How does a small helical protein take hold of a surface that is greasy in the middle and charged around the edges? That is the problem posed by the DUF393 domain-containing protein of Rothia terrae. The site offers aliphatic side chains and aromatic rings to cover, with arginines, a lysine and an aspartate that would otherwise keep company with water. Every structure and verdict here comes from computation, and no affinity has been measured.

The target sequence is: MKPAFTGALLYDPDCGFCQKCASFAQRHFDLIAEIAPAYPDDLVAYRIDRGRFARAIPYVTEERQLAYGALAIGLALKTSHRRLIRGLGAVLISTPVRPIAERVYDWVSRNRYRMPGASDSCAL

The starting binder, a 64-residue minibinder with three helices, is: PPPPPPMYAFYQVILVVPELLGGGDEFARAVLDADDDDDDDDERFFLSMVEDSKEVLRAILDAQ

The predicted pose of the binder on its target:
Amino acid sequence: MKPAFTGALLYDPDCGFCQKCASFAQRHFDLIAEIAPAYPDDLVAYRIDRGRFARAIPYVTEERQLAYGALAIGLALKTSHRRLIRGLGAVLISTPVRPIAERVYDWVSRNRYRMPGASDSCAL
Amino acid sequence: PPPPPPMYAFYQVILVVPELLGGGDEFARAVLDADDDDDDDDERFFLSMVEDSKEVLRAILDAQ
Repeated sequence: MKPAFTGALLYDPDCGFCQKCASFAQRHFDLIAEIAPAYPDDLVAYRIDRGRFARAIPYVTEERQLAYGALAIGLALKTSHRRLIRGLGAVLISTPVRPIAERVYDWVSRNRYRMPGASDSCAL
Repeated sequence: PPPPPPMYAFYQVILVVPELLGGGDEFARAVLDADDDDDDDDERFFLSMVEDSKEVLRAILDAQ
């Protein structure tokens, strides 16, 4: 048996803000899933659409299936050792909340140029 | 400059949904307190995102 793949939430390694986000999540969310940089070769290997990656955070599950956006967030959070974080993940993907979470994600993603702090998010 | 990364939206979903449910400040405190980490840079970063989430929620509701 190979060591089990625990899943990976992927971020843009060329972005200092993304690295800060990943570092905070690793220190505070205690996820079993990996928070890993996604280089171009990794996008090909995981079969991740480059256009989707630019718009939505991808999560590769333990079964090597792809999720994006709010679903990806919830699935990754459900791997946490912390009950608070697991609970939020379960809520985000629950039937009544998931449509709300997906709308929030989509709106923020489409309007991120208007957001506070957008000036610092990728330019590094 | 390239558009902001998906990780910003990741954090905003994590923070806006609790804010909508009325527990955003309590959730944020629980994230920071349960870890017992005194790193001021982490706290300032996260609390900045929490304040952003209140404006994001307001903007989404206004767009309805």

Each variant is compared with the current lead, initially this starting design.

Binder F10 lies against target L9, F29, I57 and I73, while binder Q64 hydrogen-bonds to target R103. Is F10I with Q64Y predicted to improve on the current lead? No, it is roughly equal, and the lead stays. The isoleucine keeps I57 and I73 but loses L9 and F29, and the tyrosine still bonds to R103. A smaller hydrophobe seems tolerable at position 10, at least in this pairing.

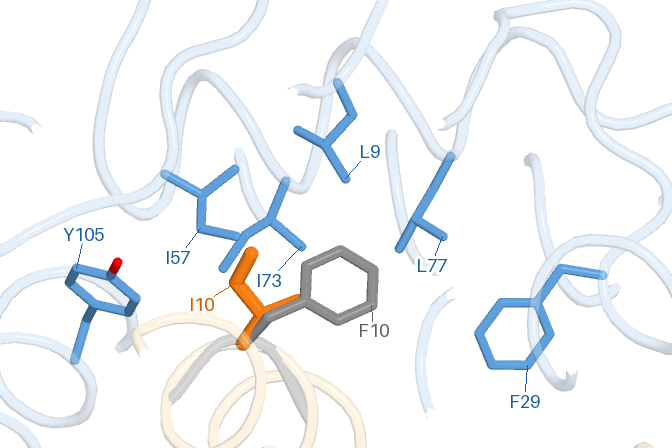
F10I among target L9, F29, I57 and I73, with the old side chain gray, the new one orange and target residues blue. Only one of the repeated predictions is pictured each time, with dashes for its possible hydrogen bonds; the text follows the consensus of the predictions, so the two can differ.

Binder A30 makes a backbone hydrogen bond to target R82, and binder F45 covers target F17, K20, C21 and F24. Suppose we swap in A30V and F45W: is that a predicted upgrade? No, more of a wash, and neither is kept. The valine retains the bond and reaches target L84, while the tryptophan covers the same residues as before, so its larger ring apparently finds little extra to bury.

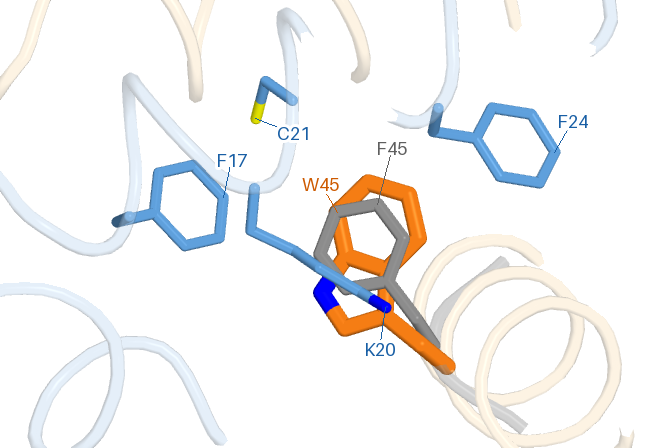
F45W against target F17, K20, C21 and F24.

Binder P6 touches target I57 and hydrogen-bonds through its backbone to target Y105; binder V56 touches target M115. Do P6H and V56T make a better or a worse binder in the model? A better one, and it becomes the current lead. The histidine settles among target Y11, D12, F53 and I57, hydrogen-bonding to D12 and to the backbones of D12 and F53. The threonine meets target W107. Unlike proline, histidine can donate hydrogen bonds, which plausibly suits this polar spot, though the two mutations cannot be credited separately.

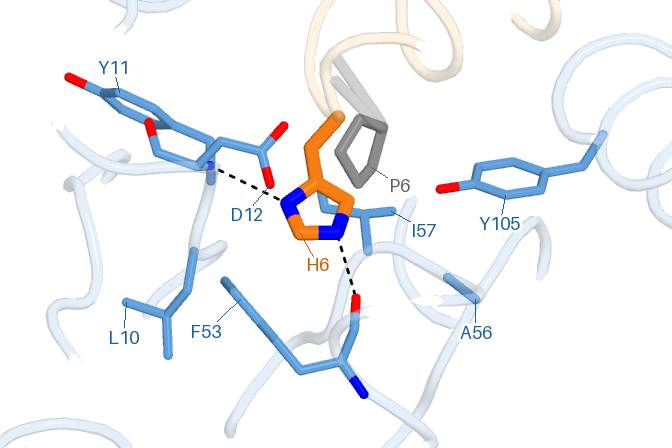
P6H beside target Y11, D12, F53, I57 and Y105.

Binder M7 nestles among target Y11, C18, C21 and I35. Binder V31 touches target F24 and F29 and bonds through its backbone to target R82. Is predicted binding lower or higher after M7L and V31I? Lower, so both are dropped. The leucine trades target I35 for A22 and I57; the isoleucine gains target L84 but loses the R82 bond. That lost bond, or a branched leucine fitting less well than flexible methionine, could be responsible.

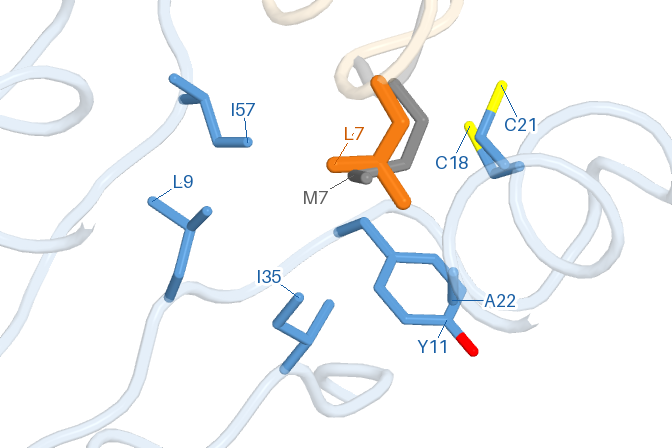
M7L among target Y11, C18, C21, A22, I35 and I57.

Binder H6 holds its network around target D12 and F53, whereas binder D35 only grazes target R27 and H28. Is H6Q with D35A a predicted improvement? No, a step backward. The alanine rests on H28. The glutamine keeps the bonds to the D12 and F53 backbones, but loses the other D12 bonds and the contact with target Y11. The thinner network is a likely cause, although D35A may contribute.

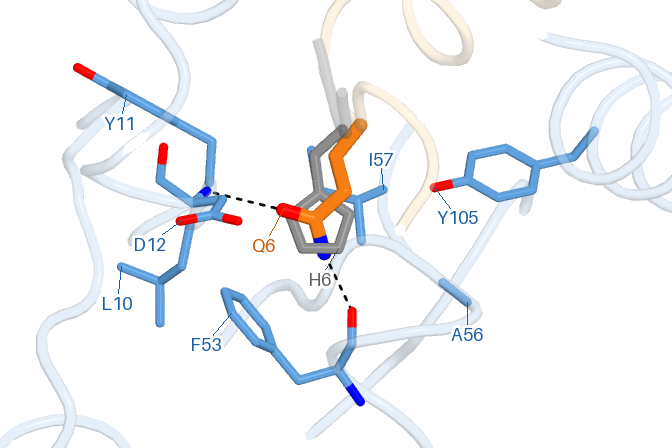
H6Q near target Y11, D12, F53 and I57.

Binder Y11 lies against target C21, F24 and F29 and hydrogen-bonds to the backbones of C21 and A25. Would swapping in Y11W be an upgrade for modelled binding? No, the two come out about even, and tyrosine stays. Tryptophan keeps the packing and the C21 bond, and touches A25 instead of bonding to it. Either large, hydrogen-bonding ring seems able to do this job.

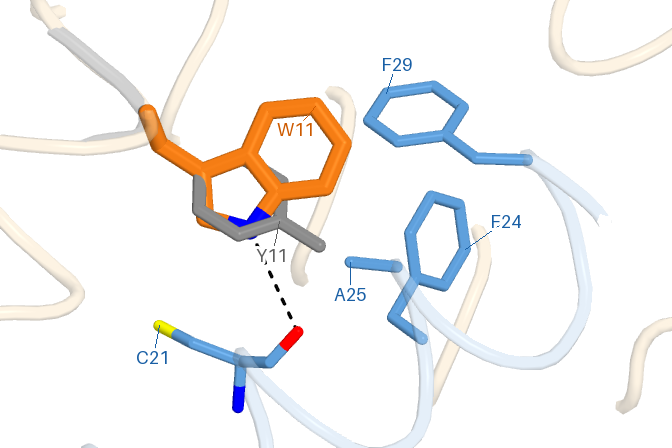
Y11W with target C21, F24, A25 and F29.

Binder A59 touches target W107. Does A59E give a better or a worse predicted binder? A better one, which takes over as the current lead. Glutamate keeps the W107 contact and adds a salt bridge to target R112, with no other contacts changing. The gain most likely comes from placing a negative charge within reach of that arginine.

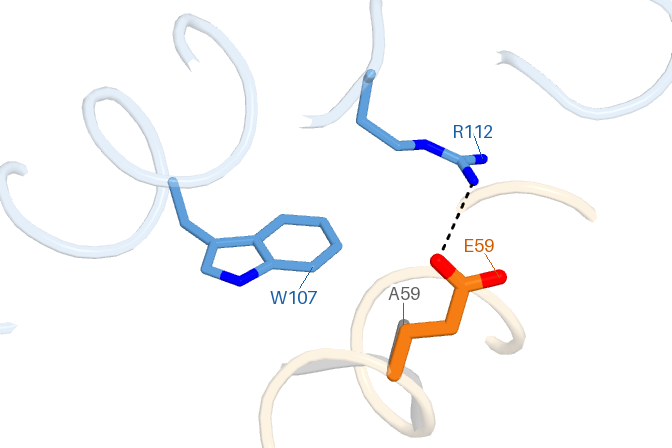
A59E beside target W107 and R112.

Binder F27 spreads over target L84, I85 and L88, and binder E59 pairs with target R112. Is computed binding lower or higher after F27I and E59K? Much lower. The isoleucine only brushes L84, and the lysine keeps target W107 but loses the salt bridge. Uncovering a hydrophobic patch and setting a positive charge near arginine could each be costly, and this variant cannot separate them.

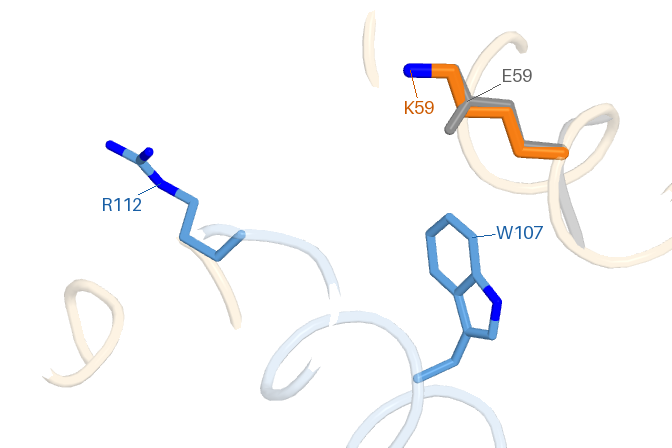
E59K beside target W107 and R112.

Binder V17 touches target L92 and A101, while binder D35 has only a glancing contact with target H28. Is V17I with D35S predicted to improve on the current lead? Yes, and both mutations are carried forward. The isoleucine keeps its old neighbors and reaches target V97 and I100; the serine remains marginal. An extra carbon filling a hydrophobic recess is the natural reading, but neither mutation is tested alone.

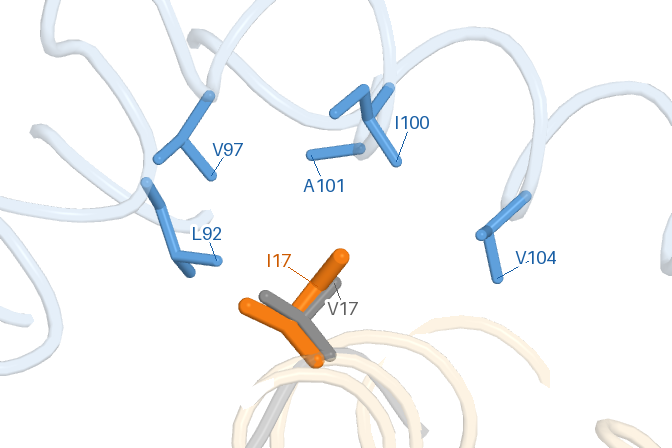
V17I among target L92, V97, I100 and A101.

Binder E59 rests on target W107 and forms its salt bridge with R112. Suppose we put in E59M: is that a predicted upgrade? No, a large downgrade. Methionine leaves both partners for target R114 and M115, and binder H6 loses hydrogen bonds to target D12. A side chain of similar length evidently does not suffice, which supports the idea that the charge matters.

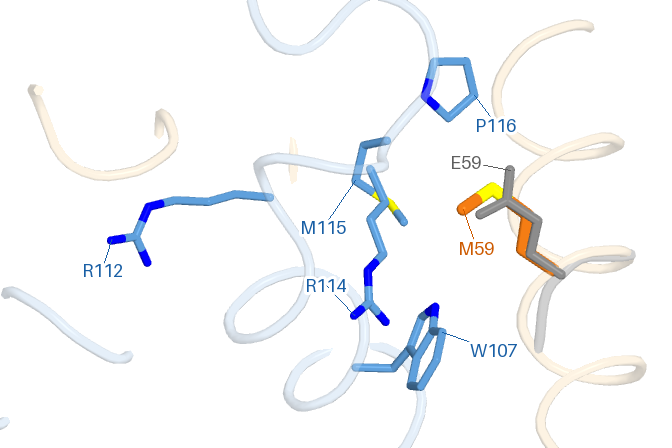
E59M near target W107, R112, R114 and M115.

Binder A30 touches target L84 and bonds to R82. Binder D42 touches target F24, forms a salt bridge with R27 and hydrogen-bonds to H28. Do A30W and D42Q make the modelled binder better or worse? Far worse. The prediction cannot place this variant on the target with confidence, so there are no new contacts to read. Crowding at position 30 and the lost charge at 42 are both possible causes.

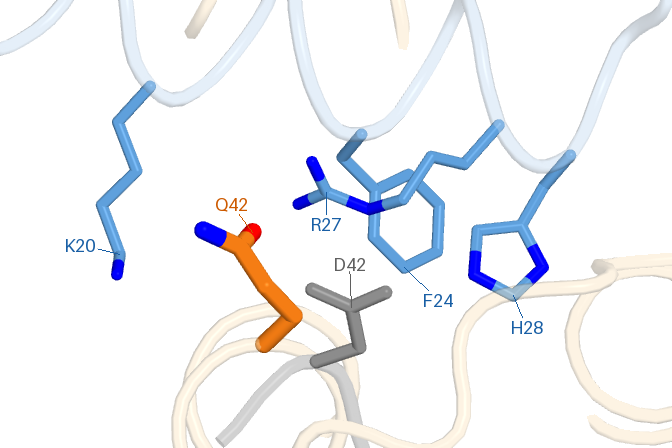
D42Q laid onto the earlier design's pose, near target K20, F24, R27 and H28.

Binder A30 still sits beside target R82 and L84. Is predicted binding lower or higher after A30F alone? Much lower. The ring touches target R82, L84 and I85, and the backbone bond survives, yet binder F10 loses target L77 and binder I14 loses target L88. The bulk may lever the first helix out of its seat. Valine passed here alongside F45W, so the room seems to run out somewhere between the two sizes.

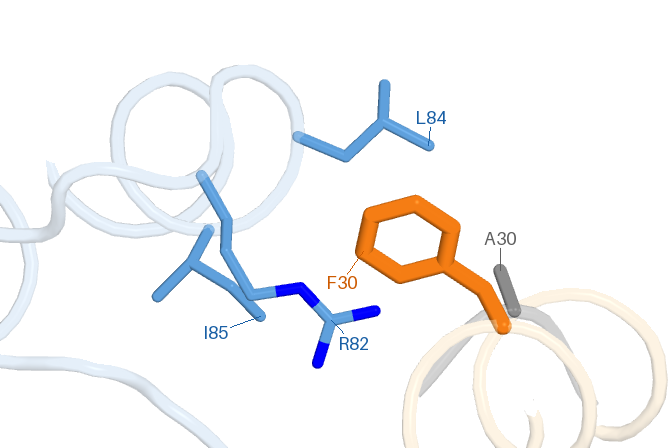
A30F against target R82, L84 and I85.

Binder Y11 spans target C21, F24 and F29 while bonding to the target's backbone. Is Y11V a predicted improvement? No, a step backward. Valine touches only C21 and makes neither hydrogen bond. Taken with the tolerated tryptophan, this suggests that the position needs a large ring, probably with a hydrogen-bond donor.

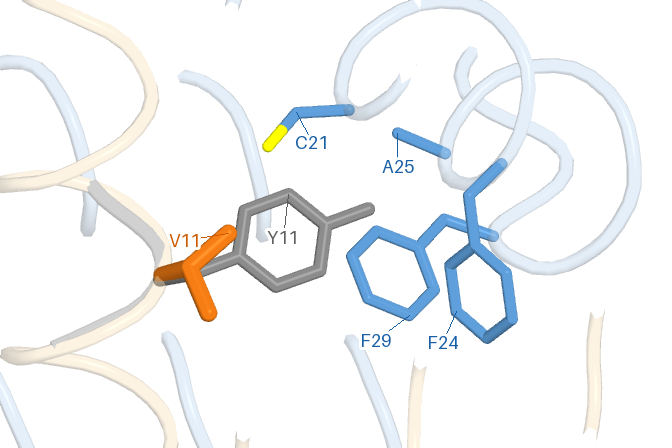
Y11V with target C21, F24, A25 and F29.

Binder F45 covers target K20, C21 and F24, and binder F46 also leans on F24. Would swapping in F45Y and F46L upgrade predicted binding? No, it is a severe downgrade, and no reliable bound arrangement emerges. Perhaps the added hydroxyl is awkward to bury, or perhaps the ring at 46 is missed; without a trustworthy structure we cannot tell.

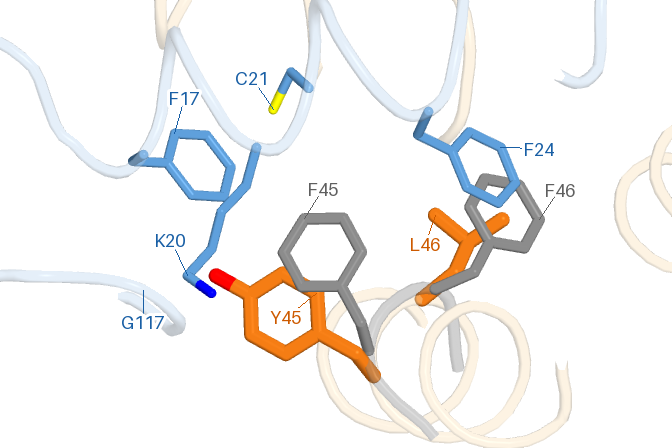
F45Y and F46L near target F17, K20, C21 and F24.

Binder F46 has target F24 as its only partner. Does F46S make a better or a worse binder by prediction? A far worse one. Serine still touches F24, so the local contacts hardly explain the drop, while binder P1, P4 and P5 lose contacts elsewhere. The phenylalanine may bury much more surface, or help hold the binder's own helices together.

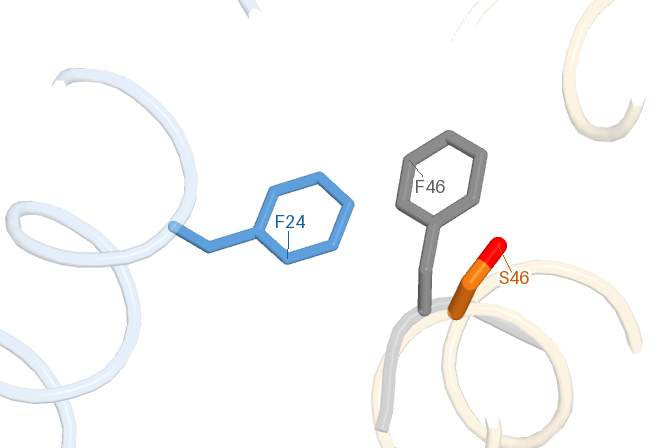
F46S beside target F24.

Binder L32 touches target F24, and binder D42 engages target F24, R27 and H28. Is modelled binding lower or higher after L32N and D42G? Much lower, with the binder's placement too uncertain to interpret. Asparagine makes a greasy position polar, while glycine removes a charge and tends to destabilize a helix. Any of these could account for the result.

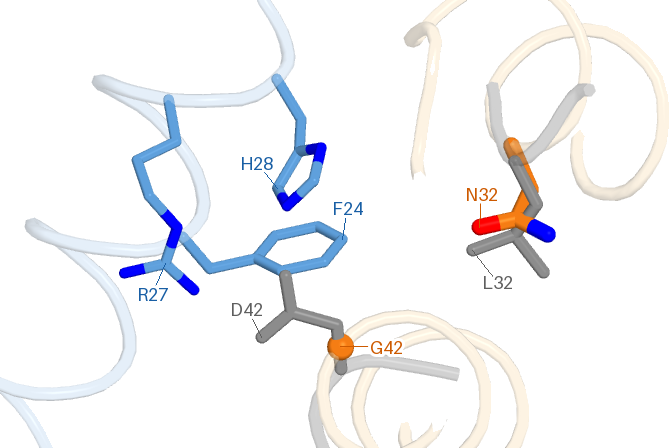
L32N and D42G near target F24, R27 and H28.

Binder P1 touches target Y113, and binder F27 covers target L84, I85 and L88. Is P1V with F27N predicted to improve on the current lead? No, it is a long step backward. The valine merely skims target L124 and the asparagine skims L84, while binder P4 loses target V108, S109 and R112. The exposed patch echoes F27I, though disturbance of the proline-rich tail could matter too.

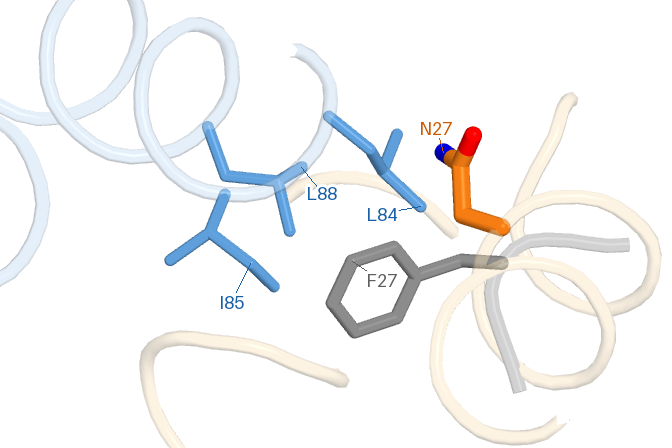
F27N beside target L84, I85 and L88.

The best design overall carries P6H, V17I, D35S, V56T and A59E, and its predicted binding is far better than the starting design's, with a confidently modelled interface.

Its sequence is: PPPPPHMYAFYQVILVIPELLGGGDEFARAVLDASDDDDDDDERFFLSMVEDSKETLREILDAQ

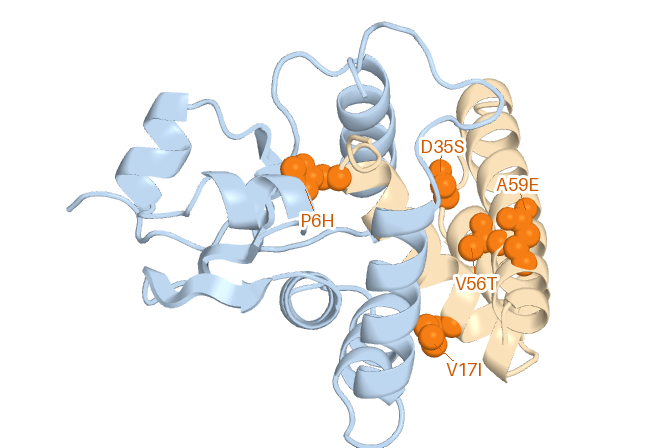
The final complex, with the target pale blue, the binder pale orange and side chains that differ from the start as orange spheres.

So what does this target want? The predictions favor a first helix that fills the hydrophobic middle: methionine at binder position 7, phenylalanine or perhaps isoleucine at 10, tyrosine or tryptophan at 11, and isoleucine at 17, reaching target V97 and I100. They favor keeping binder F27 over target L84, I85 and L88, and binder L32, F45 and F46 around target F24. At the polar edges they favor binder H6 beside target D12, E59 opposite target R112, and D42 opposite target R27.

The clearest things to avoid, each shown by a single mutation, are a bulky ring at binder position 30, a small side chain at 11 or 46, and trading the acid at 59 for a hydrophobe. The preferences at 6, 7, 17, 27, 32, 42 and 45 rest on paired mutations and deserve more caution.